Editing a nanobody against an EutN/CcmL family microcompartment protein

The target, a bacterial EutN/CcmL family microcompartment protein: MFLAKVLGSMVSTQKDKNLVGLKMLVVQPVNVETLQPEGKPLIAVDSVGAGEGSVVMVVTGSSARNTTLTRSAPTDATIVAIVDNVEVAGRMVYKGNAGL

The starting nanobody: QVQLVESGGGVVQTGDSLMLSCTVSGHIFRKNDAGWFRQTPRKQREFVAAIDSTGVLAIYGNSVKGRFTVSRDNAKNMVYLRMNSLKPEDTAVYFCAVIVPKRDESGILIPKFYWGQGTQVTVSS

Predicted structure:
């Protein structure tokens, strides 16, 4: 899993039969210790109703040995939790009142 | 083949601490993220905490506010939830989970959750 910040929503086309009714969000991966942007934004399926500016947990496919996480396929990433607090090696590095 | 068994639930008083344990059988634990969810009669199953496969990254839901700590022991195939400063609002059935990335035939990532049976935690006022 990795942490990301929700930048905004994406509307899927109604003709994409496997994507109809799926909520798609644009997420910016962040460094777990600094929470600063790290890597390129990607599209993730939202299973939890995350809003813009939320810090979220993202899960990607385990068969990624031939696929990189930087590819923007909406089928490769899913948001599974909204994150309020983050600890790294037992240290709190993020709390849910997100100032700049 | 995969079994998750929670233990450590019970009846405690407001302000008490409690530690839940979950034993995961099978080969899926060490490479996958694990976590804790809870369910009350009034609500859908609520996210409590999760921990990555290495045990370094821990994340928590809104309701715990620094009172709970998730950890794992990969040598023992166990995930733990230490709950401090318990409140009546923490009364729920607590489920451990292992989250396995899974792709359906259409190529859509649909993570598979492996659930335990749950353990009851009741916090008296």
């Amino acid at each position: 899993m990795f942490l990301a910040k929700v930048l905004g929503s994406m509307v899927s086309t109604q003709k994409d039969k496997n994507l109809v009714g799926l909520k798609m969000l644009v997420v910016q991966p962040v460094n777990v210790e600094t929470l600063q942007p790290e890597g390129k934004p990607l599209i993730a399926v939202d299973s939890v109703g995350a809003g813009e500016g939320s810090v979220v947990m993202v899960v990607t496919g385990s068969s990624a040995r031939n696929t990189t996480l930087t590819r923007s396929a909406p089928t490769d990433a899913t948001i599974v939790a909204i994150v309020d607090n983050v600890e790294v090696a037992g240290r709190m590095v993020y709390k849910g009142n997100a100032g700049l | 083949q995969v079994q998750l068994v929670e233990s450590g639930g019970g009846v405690v008083q407001t302000g008490d601490s409690l530690m839940l344990s979950c034993t995961v059988s099978g080969h899926i634990f060490r490479k996958n993220d694990a976590g804790w969810f809870r369910q009350t009669p009034r609500k859908q199953r609520e996210f409590v905490a999760a921990i990555d496969s290495t045990g370094v990254l821990a994340i928590y839901g809104n309701s715990v506010k620094g009172r709970f700590t998730v950890s794992r022991d990969n040598a023992k195939n166990m995930v733990y939830l230490r709950m401090n400063s318990l409140k009546p609002e923490d009364t729920a059935v607590y489920f451990c989970a292992v989250i396995v990335p899974k792709r359906d035939e259409s190529g859509i990532l649909i993570p598979k959750f492996y659930w335990g049976q749950g353990t009851q935690v009741t916090v008296s006022s």

The site lies mostly on the target's strands. The nanobody's CDR2 and adjoining framework form backbone hydrogen bonds along target Asp84 to Ala89 and cover target Met1, Met57 and Val83. CDR3 lies across target Val59 to Gly61 and Thr75 to Thr78, reaching target Asn18.

Every structure and binding outcome here is a computer prediction, with nothing measured. Numbering runs sequentially along each chain, and residues are the nanobody's unless marked as the target's. Each design is made from, and compared with, the best so far, called the template.

Design 1. Is binding better after P101G and R103Y, or not?

Prediction: No, it is worse. In the template, Pro101 rests on target Val59, Thr60 and Gly61, and Arg103 forms a salt bridge with target Asp76. The variant cannot be placed reliably. Losing the rigid proline ring may loosen CDR3, though its effect cannot be separated from that of the lost charge.

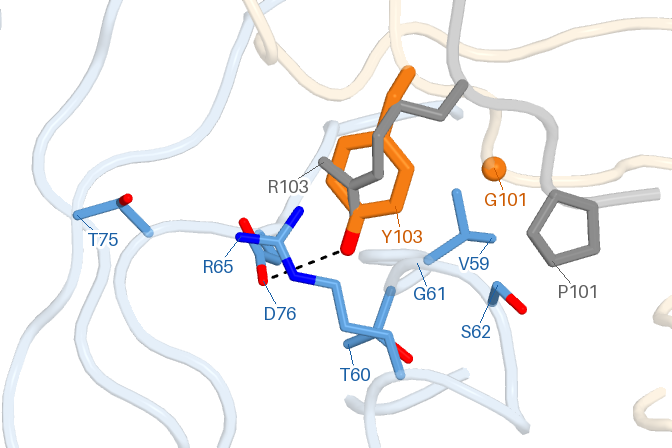
P101G and R103Y near target Val59, Gly61 and Asp76, with old side chains gray, new ones orange and target residues blue. Each close-up shows one of several predicted models, with close polar atoms joined by dashes; the discussion ignores those that don't recur across predictions.

Design 2. Would D33W, D52F and V56Y make a stronger or a weaker candidate?

Prediction: Much weaker, it seems. Asp33 hydrogen-bonds to the backbone of target Met1, Asp52 lies against that methionine, and Val56 pairs backbones with target Ala89. No dependable complex emerges with the three aromatics, which may crowd this corner of the site.

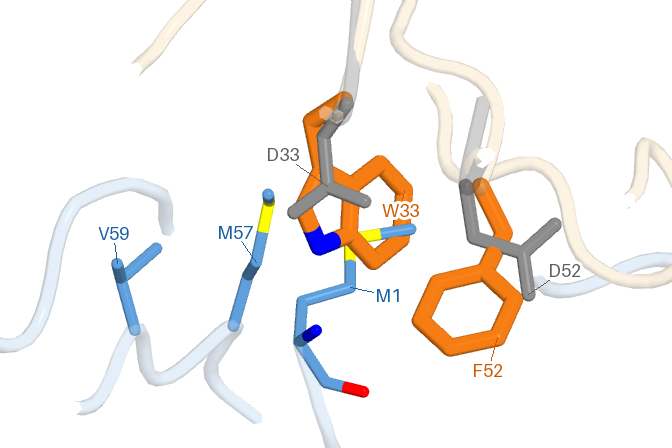
D33W and D52F laid onto the template's pose, beside target Met1, Met57 and Val59.

Design 3. How do R103F and G107A rate as a change to binding?

Prediction: Neutral, most likely, so the template stays. Phe103 trades the salt bridge for packing against target Gly61 and Asp76, while Ala107 only grazes target Pro74 and Thr75. Asp33 loses contact with target Met57. The charge at 103 appears dispensable when a ring can lie there instead.

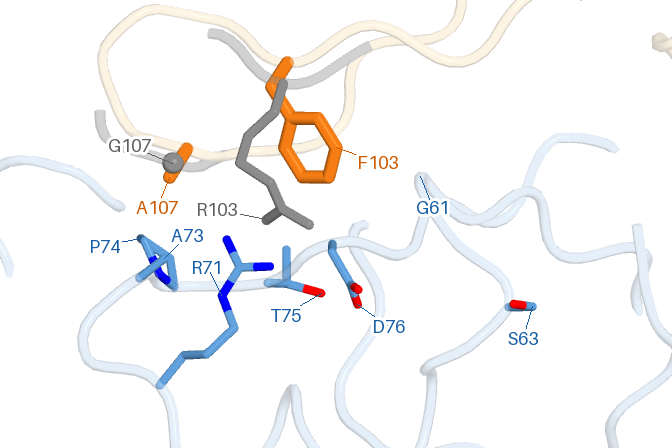
R103F and G107A beside target Gly61, Pro74, Thr75 and Asp76.

Design 4. Where do V56K and L109R belong: stronger binder, weaker binder or no change?

Prediction: Weaker binder, by far. Val56 bonds to target Ala89 through its backbone, whereas Leu109 also nestles among target Val59, Thr60, Asp76 and Ala77. The variant's placement is uncertain, but a long, charged arginine plausibly fits poorly where leucine is sheltered.

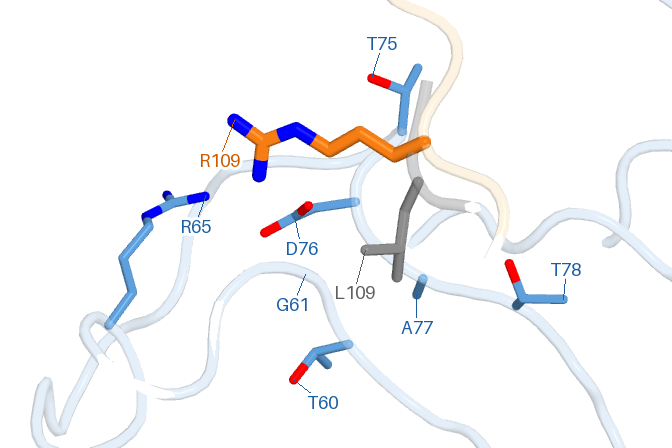
L109R among target Thr60, Asp76, Ala77 and Thr78.

Design 5. Do R103Y and S106Y improve binding, or not?

Prediction: They do, and this becomes the template. Tyr103 gives up the salt bridge and lies against target Gly61, which Pro101 no longer contacts. Tyr106 keeps serine's packing against target Asn18 without its hydrogen bond, and Val56 gains packing with target Ala89. Broad rings may cover these target loops better, although neither edit is tested alone.

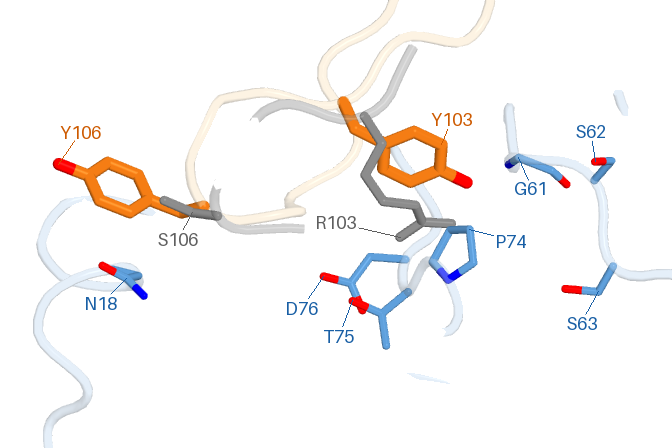
R103Y and S106Y near target Asn18, Gly61 and Asp76.

Design 6. Is the I59Y, Y106F and L109T variant a stronger or a weaker candidate?

Prediction: Far weaker, it seems. Ile59 sits against target Met1, Met57 and Val83, Tyr106 against target Asn18, and Leu109 against target Val59, Thr60 and Asp76. Without a trustworthy new structure, the likely suspects are excess bulk at 59 and a shorter, more polar side chain at 109.

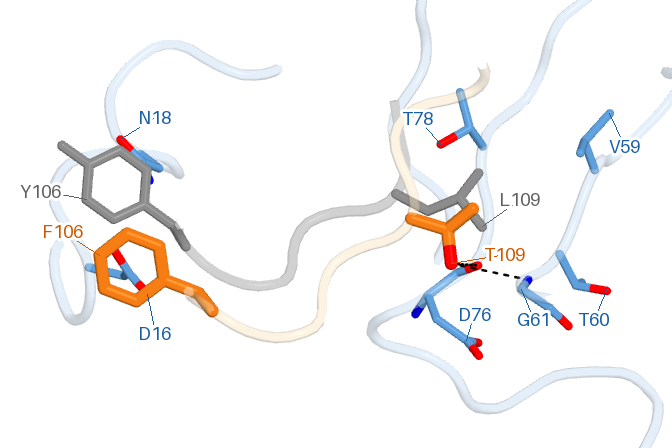
L109T and Y106F near target Asn18, Val59, Thr60 and Asp76.

Design 7. How should D52Y, P101D and L109V be rated for binding?

Prediction: Very harmful, most likely. Asp52 contacts target Met1, while Pro101 and Leu109 both cover target Val59. The variant finds no convincing arrangement. Putting a carboxylate beside that nonpolar valine while shortening the leucine could spoil the patch, and Tyr52 may be too large.

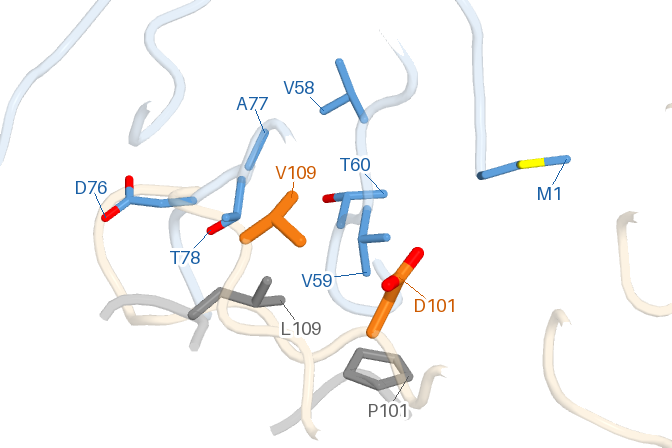
L109V and P101D laid onto the template's pose, near target Val59, Thr60 and Asp76.

Design 8. Which bin takes D52S, I110L and F113Y: stronger, weaker or unchanged?

Prediction: Weaker binder. Beforehand, Asp52 touches target Met1, Phe113 touches target Val80, and Ile110 has no lasting contact. The new contacts cannot be read with confidence, so the cause stays open. Serine offers less surface, and tyrosine brings a hydroxyl toward a nonpolar partner.

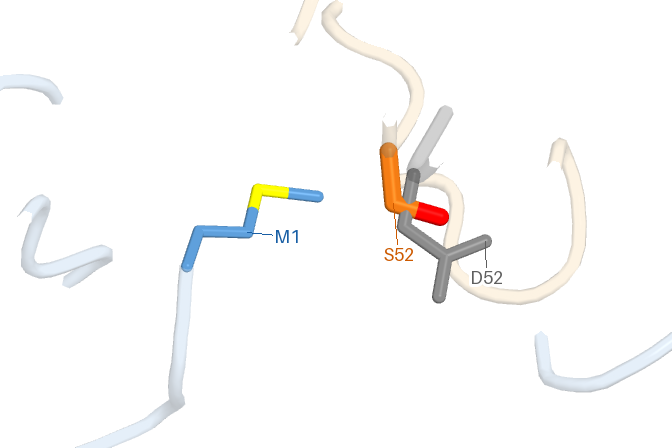
D52S beside target Met1.

Design 9. Is binding better with L109I and I110L, or not?

Prediction: No, it is worse. Ile109 keeps the backbone hydrogen bond to target Thr78 but exchanges contact with target Val59 for target Gly61. Leu110 merely brushes target Thr78. Isoleucine branches closer to the backbone than leucine, so shape may matter at 109 as well as hydrophobicity.

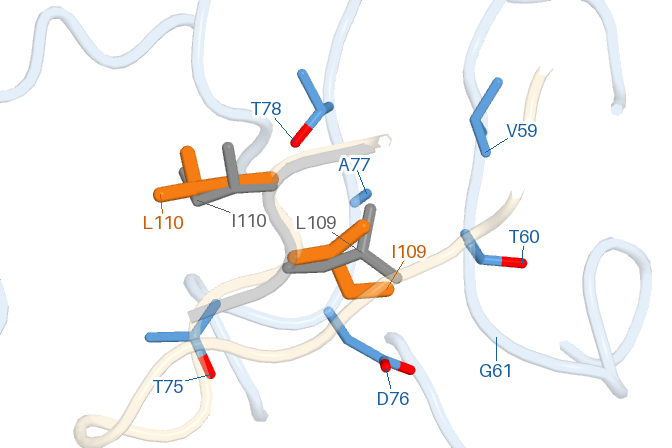
L109I and I110L near target Val59, Gly61 and Thr78.

Design 10. Would I59V and Y106F give a stronger or a weaker candidate?

Prediction: Much stronger, it seems, and both edits enter the template. Val59 keeps isoleucine's contacts with target Met1 and Val83, leaves target Met57 and gains target Val86. Phe106 still rests on target Asn18, while Asn62 loses target Asp84. The smaller valine may settle more easily against the target strand, but these modest shifts do not fully explain so large a gain.

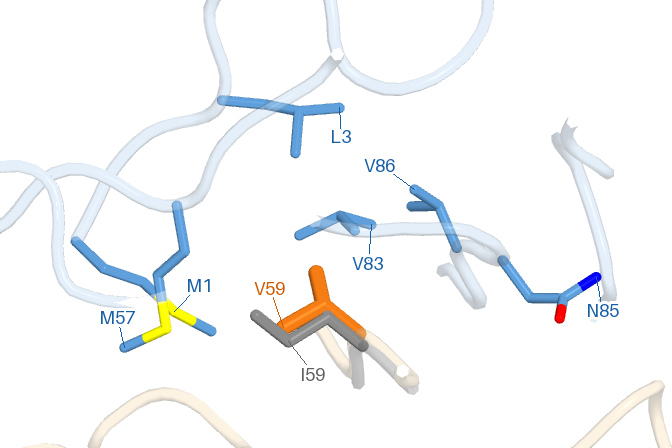
I59V among target Met1, Met57, Val83 and Val86.

Design 11. What rating do R30S and L109I earn for binding?

Prediction: Harmful, most likely. Neither Arg30 nor Ser30 holds a steady contact. Ile109 loses target Val59 and Ala77 and picks up target Gly61, while Asn62 regains target Asp84. The echo of design 9 strengthens the inference that this spot prefers leucine.

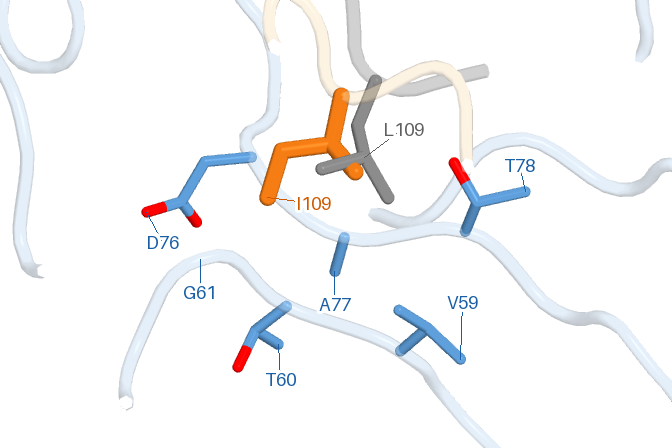
L109I beside target Val59, Gly61 and Ala77.

Design 12. How do I51Q, F106Y and I110L sort: stronger binder, weaker binder or no change?

Prediction: Stronger binder, and the new template. Gln51, like isoleucine, only skims target Met1, and the restored Tyr106 stays on target Asn18. Leu110 extends a faint contact with target Thr78 to target Leu22 and Val45. Asn62 regains target Asp84, while Val56 and Pro111 lose packing with target Ala89 and Val80, respectively. These contacts single out no cause.

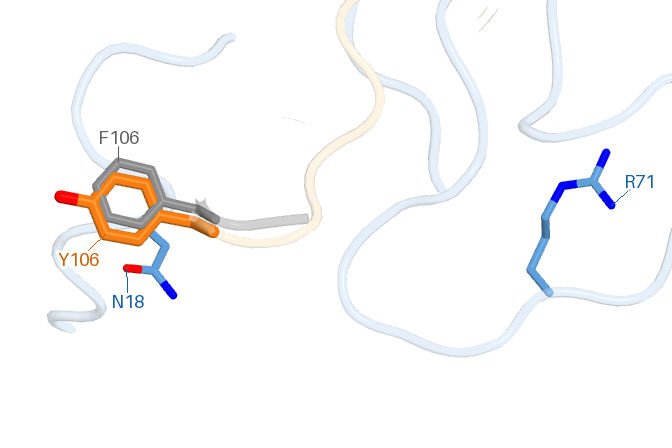
F106Y near target Asn18 and Arg71.

Design 13. Does binding improve after Y103F, G107N and F113W?

Prediction: No, it worsens. Phe103 adds contact with target Arg65 but lacks the hydrogen bond that Tyr103 makes to target Asp76 in this template. Asn107 meets target Leu69, Trp113 stays on target Val80, and Ile99 gains target Val59. Leu109 loses its backbone bond with target Thr75, perhaps because replacing glycine reshapes the loop. The added packing apparently fails to repay the lost bonds.

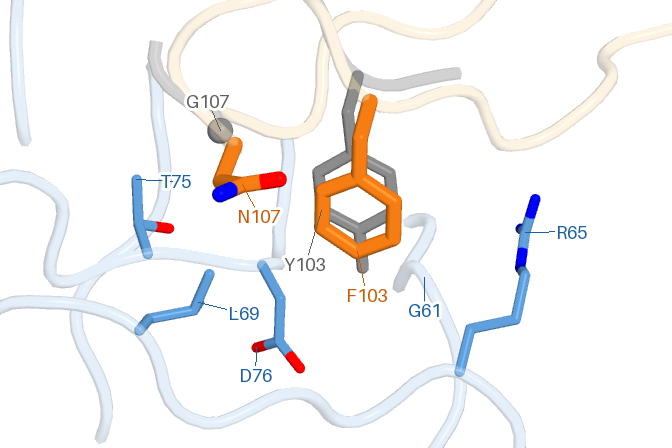
Y103F and G107N near target Arg65, Leu69, Thr75 and Asp76.

Design 14. Is a variant with Q51L, L57A and L110Y a stronger or a weaker prospect?

Prediction: Far weaker, it seems. Leu57 lies against target Met1 and Val32, whereas Gln51 and Leu110 make only glancing contacts. No reliable structure results. Alanine probably leaves that hydrophobic patch uncovered, though the other edits may contribute.

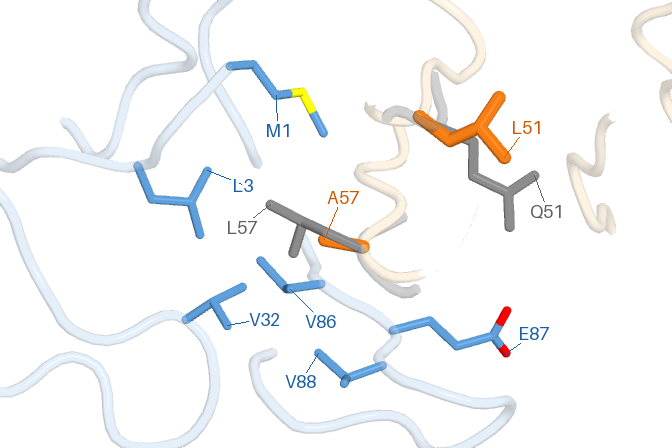
L57A and Q51L near target Met1, Leu3 and Val32.

Design 15. Are V59F and F113Y beneficial, harmful or neutral for binding?

Prediction: Very harmful, most likely. Phe59 adds target Leu3, Met57 and Val86 to valine's contacts, Phe47 gains target Met57, and Leu57 gains target Val88. However, Asp33 loses its hydrogen bond to target Met1 and its contact with target Met57, Leu57 leaves target Met1, and Tyr113 hardly reaches target Val80. The ring at 59 may wedge its neighbors away, so touching more residues need not mean a better fit.

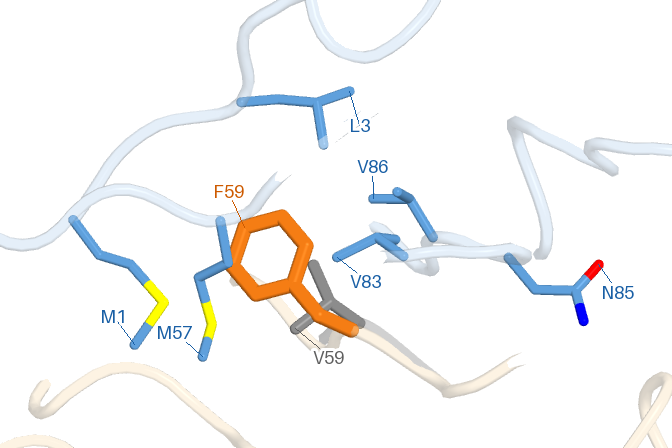
V59F among target Met1, Leu3, Met57 and Val86.

Design 16. Where do Q51T and L57R fall: stronger binder, weaker binder or no change?

Prediction: Weaker binder, by a wide margin. Gln51 scarcely meets target Met1, while Leu57 covers target Met1 and Val32. The variant's position is unresolved, but arginine's charge seems ill suited to those nonpolar partners. As in design 14, position 51 also changes and may share the blame.

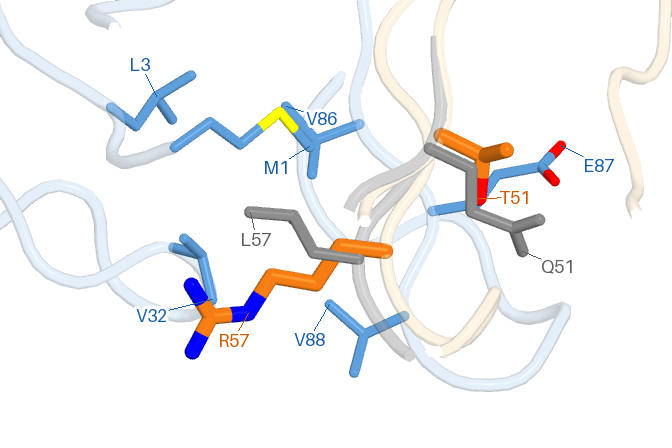
L57R and Q51T near target Met1, Val32 and Val88.

The best overall is design 12, which carries I51Q, I59V, R103Y, S106Y and I110L. Its interface is modelled with confidence, and it is predicted to bind far better than the starting nanobody.

Its sequence: QVQLVESGGGVVQTGDSLMLSCTVSGHIFRKNDAGWFRQTPRKQREFVAAQDSTGVLAVYGNSVKGRFTVSRDNAKNMVYLRMNSLKPEDTAVYFCAVIVPKYDEYGILLPKFYWGQGTQVTVSS

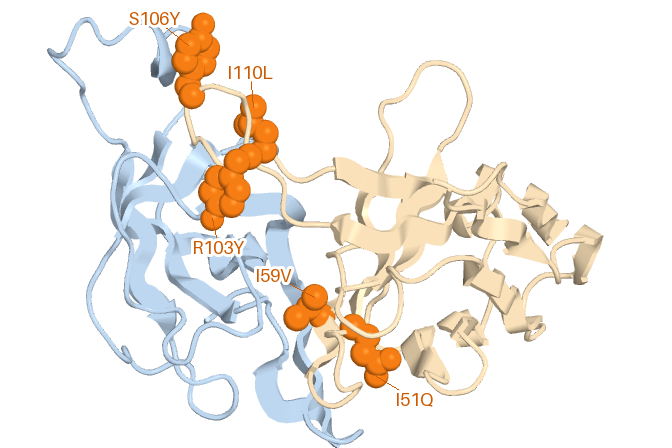
The whole final complex, with the target pale blue, the nanobody pale orange and side chains that differ from the start as orange spheres.

The predictions favor a binder that pairs the backbones of Val56, Ala58 and Tyr60 with the target's Asp84 to Ala89 stretch and surrounds target Met1 closely. There they favor Asp33 as a hydrogen-bond partner, Asp52 alongside it, a nonpolar leucine at 57 and a compact valine at 59.

In CDR3, they favor Pro101 and Leu109 over target Val59, Phe113 on target Val80, a tyrosine at 103 that can both cover target Gly61 and bond to target Asp76, and an aromatic ring at 106 against target Asn18. Gln51 and Leu110 belong to the best design but have no clear interface role.

Designs are predicted to fare worse with aromatics at 33, 52 or 59, with alanine or arginine at 57, or with any replacement tried at 101, 109 or 113. Because the edits come in groups, each of these preferences is an inference.